Designing a minibinder against 6,7-dimethyl-8-ribityllumazine synthase

The target is 6,7-dimethyl-8-ribityllumazine synthase from Verrucomicrobiota, an enzyme of riboflavin biosynthesis. The site of interest takes in a strand, nearby helices and several loops, with a mix of charged, polar and hydrophobic side chains.

Target sequence: MSTAIPSRPRQIGARRSFAIVASEYNSEYVSGLVDHARRELEAISPSFNISTYEVPGAFEIPLIVQEVASRGNVDAIIALGVIIEGETQHAALIAKTVTHSLQQVSLAQRLPVIHEVLLVKNEEQARARCLDEEINRGTEAARCAARMVQTMSTLRNVR

Starting binder, 75 residues: DNPNEEKYYTAYLDAKMEDGRVKDVRVGTLIEAYSEADARAKFEKIRDKVIKDIENNVDAKVKTYTVRIKKSDLN

Structure prediction before any mutation:
Amino acid sequence: MSTAIPSRPRQIGARRSFAIVASEYNSEYVSGLVDHARRELEAISPSFNISTYEVPGAFEIPLIVQEVASRGNVDAIIALGVIIEGETQHAALIAKTVTHSLQQVSLAQRLPVIHEVLLVKNEEQARARCLDEEINRGTEAARCAARMVQTMSTLRNVR
Amino acid sequence: DNPNEEKYYTAYLDAKMEDGRVKDVRVGTLIEAYSEADARAKFEKIRDKVIKDIENNVDAKVKTYTVRIKKSDLN
Repeated sequence: MSTAIPSRPRQIGARRSFAIVASEYNSEYVSGLVDHARRELEAISPSFNISTYEVPGAFEIPLIVQEVASRGNVDAIIALGVIIEGETQHAALIAKTVTHSLQQVSLAQRLPVIHEVLLVKNEEQARARCLDEEINRGTEAARCAARMVQTMSTLRNVR
Repeated sequence: DNPNEEKYYTAYLDAKMEDGRVKDVRVGTLIEAYSEADARAKFEKIRDKVIKDIENNVDAKVKTYTVRIKKSDLN
């Protein structure tokens, strides 16, 4: 090690492409997730491509995830949204439907889909998950996405 | 800094697309350069290719873009 902290470039391998699909609803919290996911992906590798798509609400996320996945030009998709209980009497149903649909897309397309469409009890939980600088679900989503891309590449023998 | 030693810089291109189907695209390019100004000049030589790659990847035309040069944490 030539410095007190490793000075070598991070992995300079094949360029990886990530799509973020984010709901516009609860935008303060969702933008926190998006910002942290983008920052962490950039920190993992400056060569990553990051495309961001917006949809009106969490229920619309799976359709756009399916469309992006079917194009075959991304290595993983990160789904980001926030549903606060009490905003709609359908919050739990929406969350379950989105979760099931995202899993179905991931399996059908054989592509990592990272699910961070959050169902939270109140704005305090939303802030804690979406805006905290140390523990953030956007950061966790980025790390999971990058790990899954590497795992898939290894299993497929570097497609 | 040693002026005879190149450092790593990242050129971030942030693109907004014409039709709004894609909110934005961010691409980072790692560049070895003597300074921020040198990194920007080097990136300008490949900028149009980067824009074309973005447009092909998301099937949309770039409306506007900005470029930010940052000294990399990799140094």

All structures and outcomes here come from a prediction model, not from measurement, and real binding may differ. Each mutant is compared with the baseline, the best design so far. Mutations are always in the binder, and target residues are marked as such. The first baseline is the starting binder, which the model cannot place on the target with confidence.

1. What does K23Y+R26N+L74Y do to the starting binder? Result: The mutant scores below it and is dropped. Two charged residues on the binder's second strand become neutral, and a loop leucine becomes aromatic. Neither design has a reliable pose, so contacts cannot explain the difference.

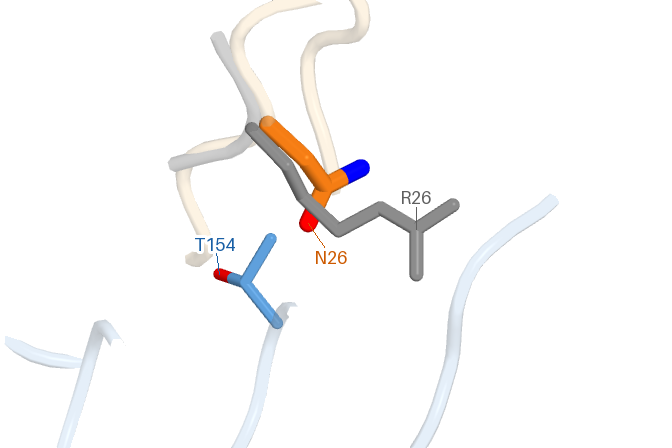
R26N near target T154, with the old binder laid onto the new pose; in close-ups the old side chain is gray, the new one orange and target residues blue. Here and below, any dashes link polar atoms that lie close in one sampled model; only those that persist from model to model count as bonds in the text.

2. How does K23R fare? Result: Predicted affinity rises, and K23R enters the baseline. The binder now has a defined pose, in which R23 pairs its backbone with target T52, rests against target T52 and E54, and forms a salt bridge with the latter. Arginine's broad charged tip may help settle the strand here, despite lying near the positive target R38.

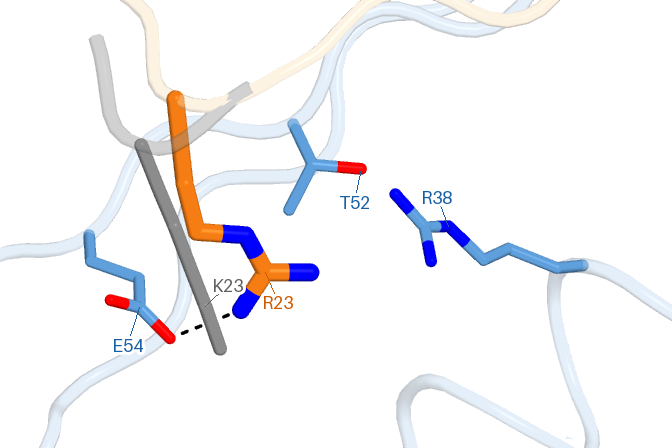
K23R with target R38, T52 and E54.

3. What follows from Y12F+R26K? Result: The mutant is expected to be a stronger binder, and both mutations are kept. On the first strand, F12 lacks the tyrosine hydroxyl and adds contact with target P46 to that with target E42. On the second, K26 gives up arginine's salt bridge to target E42 but escapes the like charge of target R38. It keeps the backbone pairing with target I50, now lies against that residue, and hydrogen-bonds to the backbone of target P46 and F48. Either mutation could account for the gain.

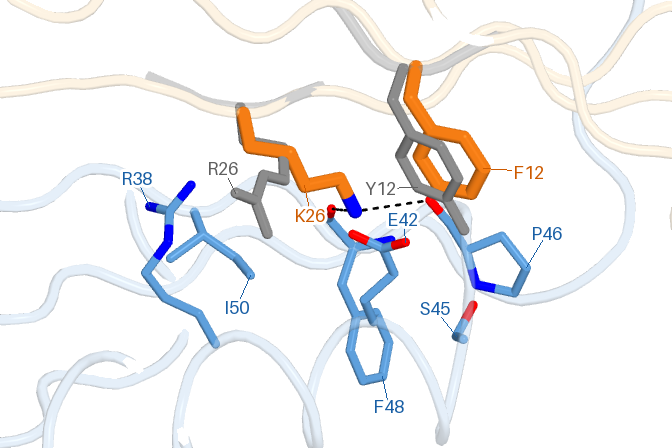
Y12F and R26K with target R38, E42, S45, P46, F48 and I50.

4. What is the effect of R23K in this baseline? Result: The predicted effect is negative, so R23 stays. Lysine preserves the backbone pairing with target T52 and the salt bridge to target E54, and it is clear of target R38. However, it no longer packs against target T52, which may be the cost of a slimmer side chain.

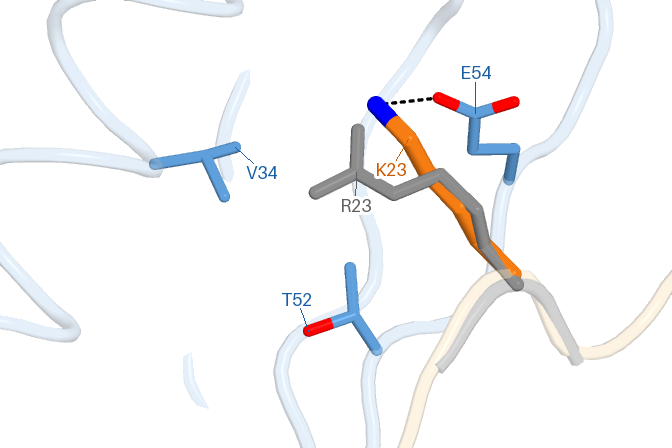
R23K with target V34, T52 and E54.

5. What happens with G28R? Result: By the model, the mutant is far less likely to bind, and it is discarded. G28, on the second strand, only brushes target residues P46 to N49, and with arginine there the pose becomes uncertain. Glycine probably allows a close approach that a long side chain obstructs.

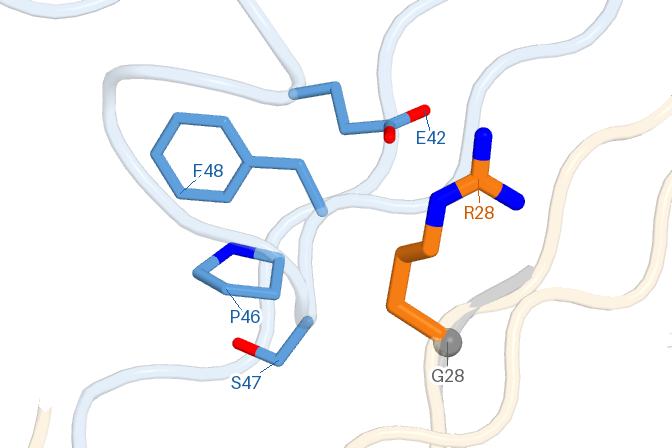
G28R laid onto the baseline pose, with target E42, P46, S47 and F48.

6. How does T10V+R23K compare? Result: It scores below the baseline and is not kept. Valine is close to threonine in shape and sits against target P46 from the same first-strand position. K23 again loses its packing on target T52. The resemblance to mutant 4 suggests that the lysine is responsible.

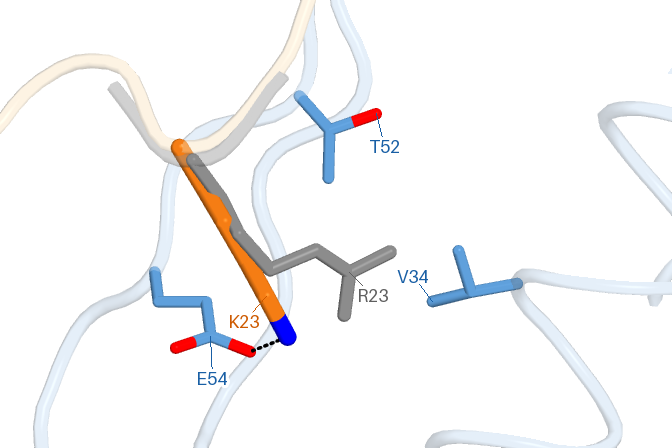
R23K with target V34, T52 and E54.

7. What comes of M17L+K26Y? Result: Predicted affinity falls sharply, and the baseline stands. M17, on the first strand, has no consistent contact with the target, while K26 hydrogen-bonds to the backbone of target P46 and F48. The mutant has no dependable pose, so it cannot show whether the ring fits at 26 or whether leucine disturbs the binder itself.

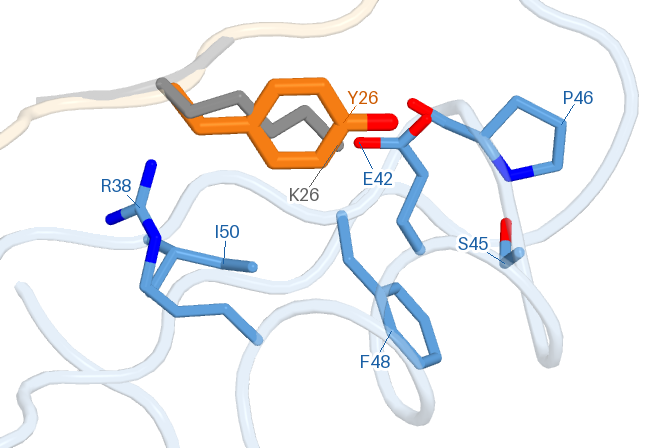
K26Y laid onto the baseline pose, with target R38, E42, P46, F48 and I50.

8. What does D14L+R23K+N57D do? Result: The model expects a much weaker binder and cannot place it reliably, so the mutant is dropped. D14, on the first strand, makes only glancing contact with target R38, and N57, on the binder's helix, has a backbone hydrogen bond to target N73. The drop exceeds that of R23K alone. Removing a negative charge near target R38 may contribute, but D14L is not isolated.

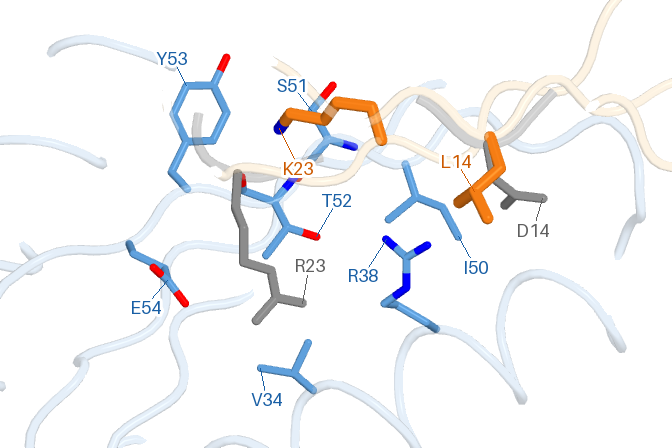
D14L and R23K laid onto the baseline pose, with target R38, T52 and E54.

9. How does T10V+N57D fare? Result: It scores about level with the baseline, which is retained. V10 still meets target P46, and D57 keeps the backbone hydrogen bond to target N73, a bond that needs no particular side chain. Binder L30 loses contact with target I12 at no evident cost.

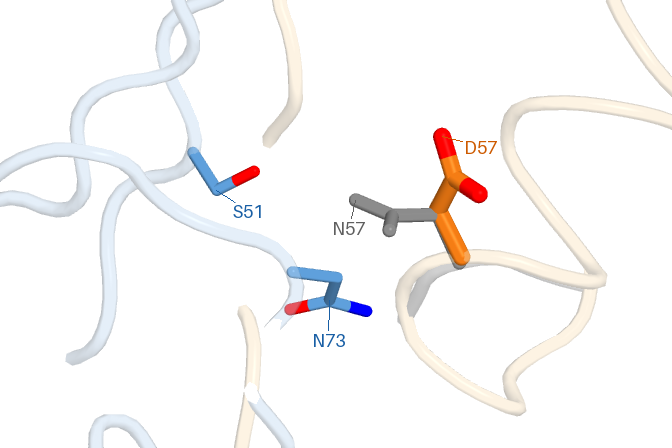
N57D with target S51 and N73.

10. What follows from R21K+D24N? Result: The predicted effect is strongly negative, and neither mutation is kept. R21, in a loop, only skims target Y53 and E54. D24, on the second strand, forms a salt bridge with target R38 and bonds to target T52 through both backbone and side chain. The mutant's pose is unresolved. Losing the charge at 24 is the likelier cause, though R21K may share in it.

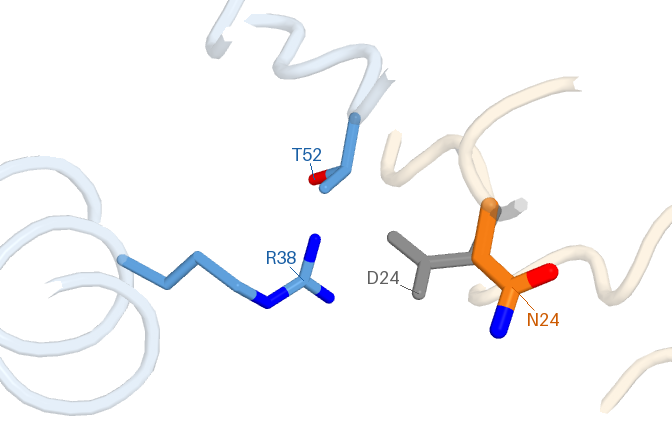
D24N laid onto the baseline pose, with target R38 and T52.

11. What about D24M alone? Result: This mutant scores far below the baseline, so D24 stays. Methionine keeps the backbone pairing with target T52 but loses both the other hydrogen bond to it and the salt bridge to target R38. Binder D14 takes up a salt bridge with that arginine, and binder R23 is no longer close to it, yet these shifts do not compensate. Aspartate's polar contacts appear central.

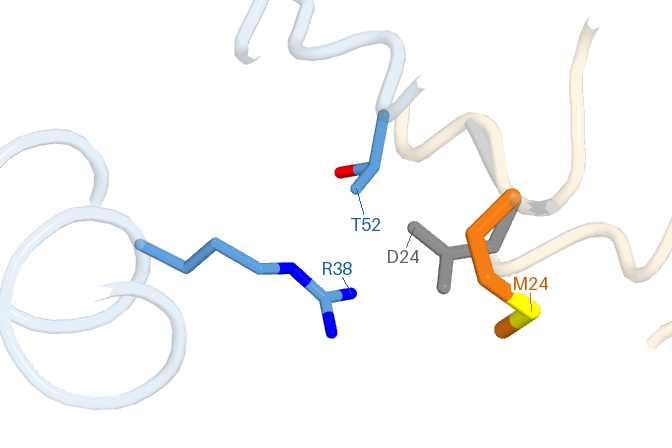
D24M with target R38 and T52.

12. How does T10V+R23K+N57D compare? Result: Predicted affinity falls, and the baseline is unchanged. V10 holds its contact with target P46, D57 its backbone bond to target N73, and binder Y8 gains contact with target R10. K23 once more lacks the packing on target T52. Since mutant 9 is neutral with the other two mutations, R23K probably explains the fall.

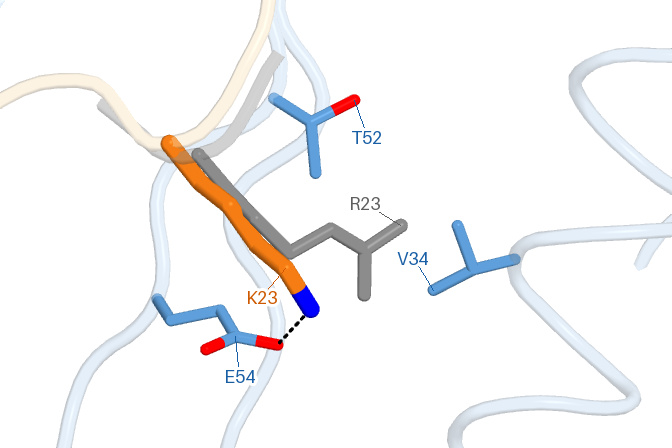
R23K with target V34, T52 and E54.

13. What happens with F12L+E32S? Result: The model finds binding much less likely, and the mutant is set aside. The F12 ring lies against target E42 and P46, whereas E32, on the second strand, has no lasting target contact. No clear pose remains. Leucine may cover this patch less well than a flat ring, although an effect of E32S cannot be excluded.

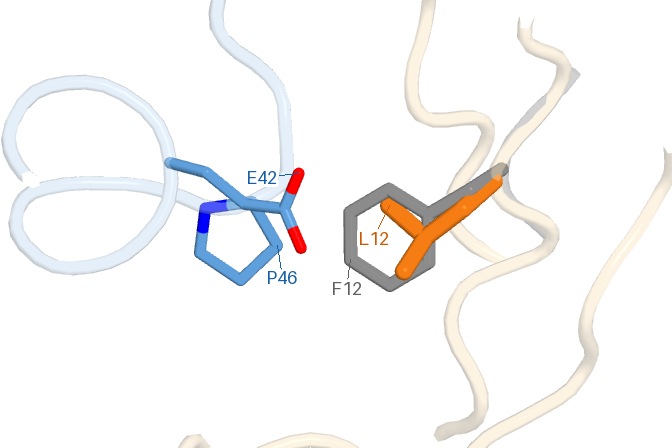
F12L laid onto the baseline pose, with target E42 and P46.

14. What does I31E+N57S do? Result: Predicted affinity drops steeply, so neither is carried forward. I31, on the second strand, touches target P9, and N57 bonds through its backbone to target N73. The model no longer settles on a pose. Replacing a hydrophobic, strand-favoring residue with a charged one could upset the contact or the fold, but the two mutations cannot be separated.

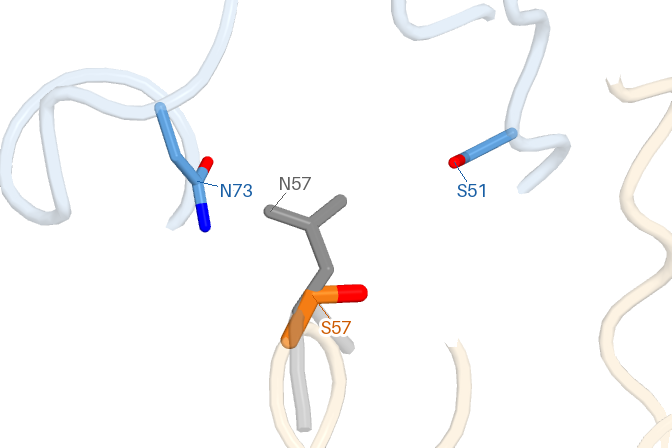
N57S laid onto the baseline pose, with target S51 and N73.

15. What is the effect of T10V by itself? Result: The prediction is essentially unchanged, and T10 stays in the baseline. Both residues rest on target P46. Swapping a hydroxyl for a methyl seems to matter little to a contact based on shape.

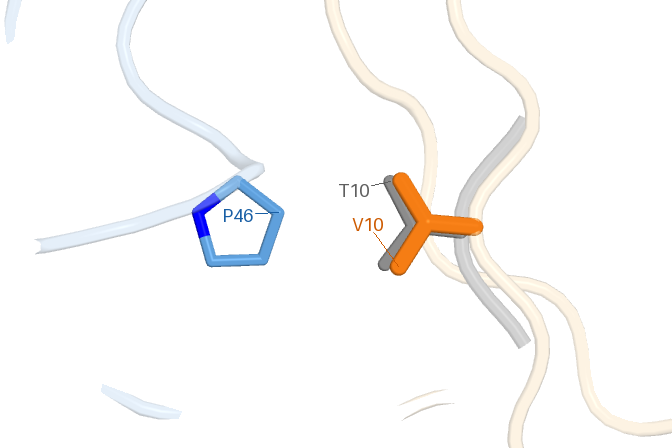
T10V with target P46.

16. How does F12W+D24E fare? Result: It is expected to bind far more weakly and is discarded. Both mutations keep the chemical class but add size, and the pose becomes unreliable. Tryptophan may crowd target E42 and P46, or glutamate's extra carbon may misplace the charge that serves target R38 and T52. Either could be enough.

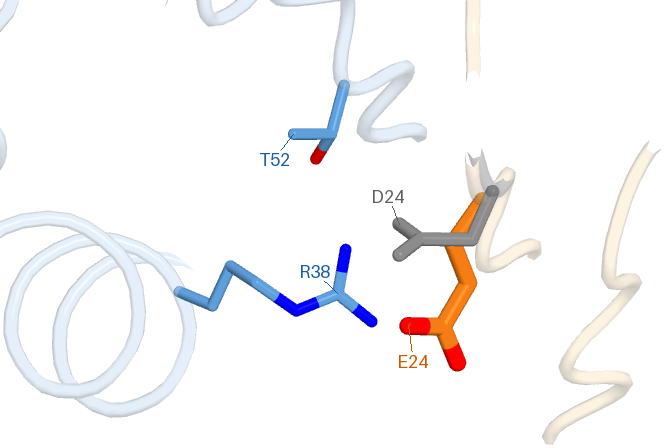
D24E laid onto the baseline pose, with target R38 and T52.

17. What comes of T10V+R23K+K26Y? Result: Predicted affinity rises, and all three mutations enter the baseline. V10 stays on target P46, and K23 keeps its salt bridge to target E54 without packing on target T52. Y26 gives up lysine's bonds to the backbone of target P46 and F48 but remains paired with target I50. Its ring lies against target R38, E42, F48 and I50, and it hydrogen-bonds to target E42. Binder F12 shifts from target P46 to F48, binder D14 forms a salt bridge with target R38, and binder G28 pairs its backbone with target F48. Mutant 6 differs only in lacking K26Y, so tyrosine earns the credit in this background, probably by offering both a broad surface and a hydroxyl. That casts suspicion on M17L in mutant 7, though the backgrounds differ.

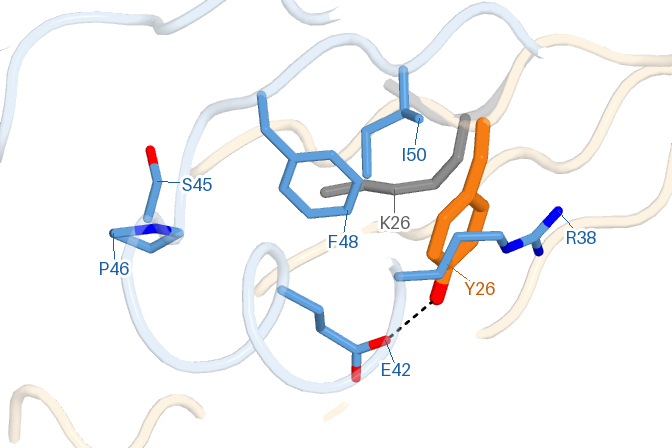
K26Y with target R38, E42, S45, P46, F48 and I50.

18. What does N57D do in this baseline? Result: The predicted effect is strongly negative, so N57 stays. Asparagine now packs against target N73 and makes a hydrogen bond to it besides the backbone one. Aspartate keeps only the backbone bond, and binder F12, Y26 and G28 all lose their contacts with target F48. The amide, which can donate a hydrogen bond, seems to matter once it is engaged. That would explain why mutant 9 tolerates the same swap.

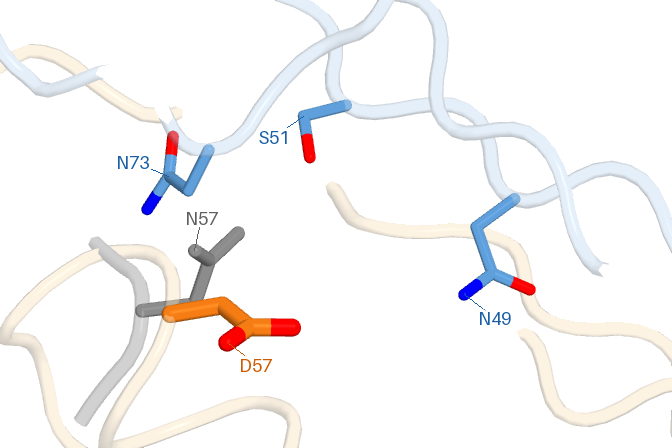
N57D with target N49, S51 and N73.

The best design overall is mutant 17. It differs from the start by T10V+Y12F+R26Y, with position 23 back at lysine. It scores far above the start and has a confidently predicted interface.

Final sequence: DNPNEEKYYVAFLDAKMEDGRVKDVYVGTLIEAYSEADARAKFEKIRDKVIKDIENNVDAKVKTYTVRIKKSDLN

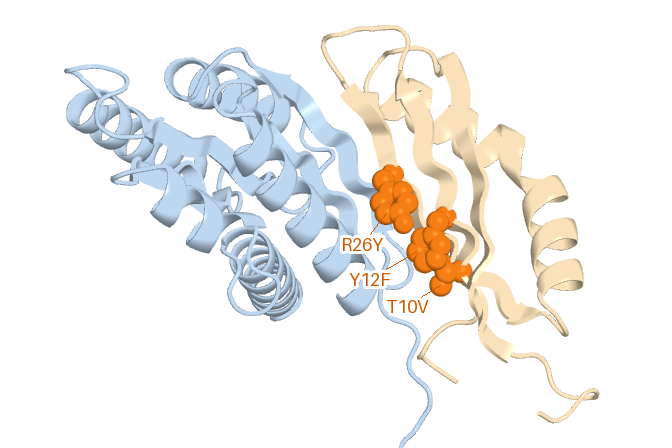
The final complex, with the target pale blue, the binder pale orange and side chains that differ from the start as orange spheres.

On this target, the predictions favor a binder strand that pairs with the backbone of target F48, I50 and T52, here through binder G28, Y26, K23 and D24. They favor tyrosine at binder 26, spanning target R38, E42, F48 and I50, with phenylalanine at 12 alongside it. Aspartate at 24 serves target R38 and T52, supported by binder D14. Position 23 suits a positive side chain facing target E54: arginine scores above lysine where the two are compared directly, but is untested beside Y26. Asparagine at 57 engages target N73, and either threonine or valine at 10 suits target P46.

The predictions argue against a bulky residue at 28, loss of the aspartate at 24, and aspartate at 57 once that side chain meets the target. Leucine or tryptophan at 12, leucine at 14 or 17, and glutamate at 24 or 31 also call for caution, though each is seen only together with other mutations.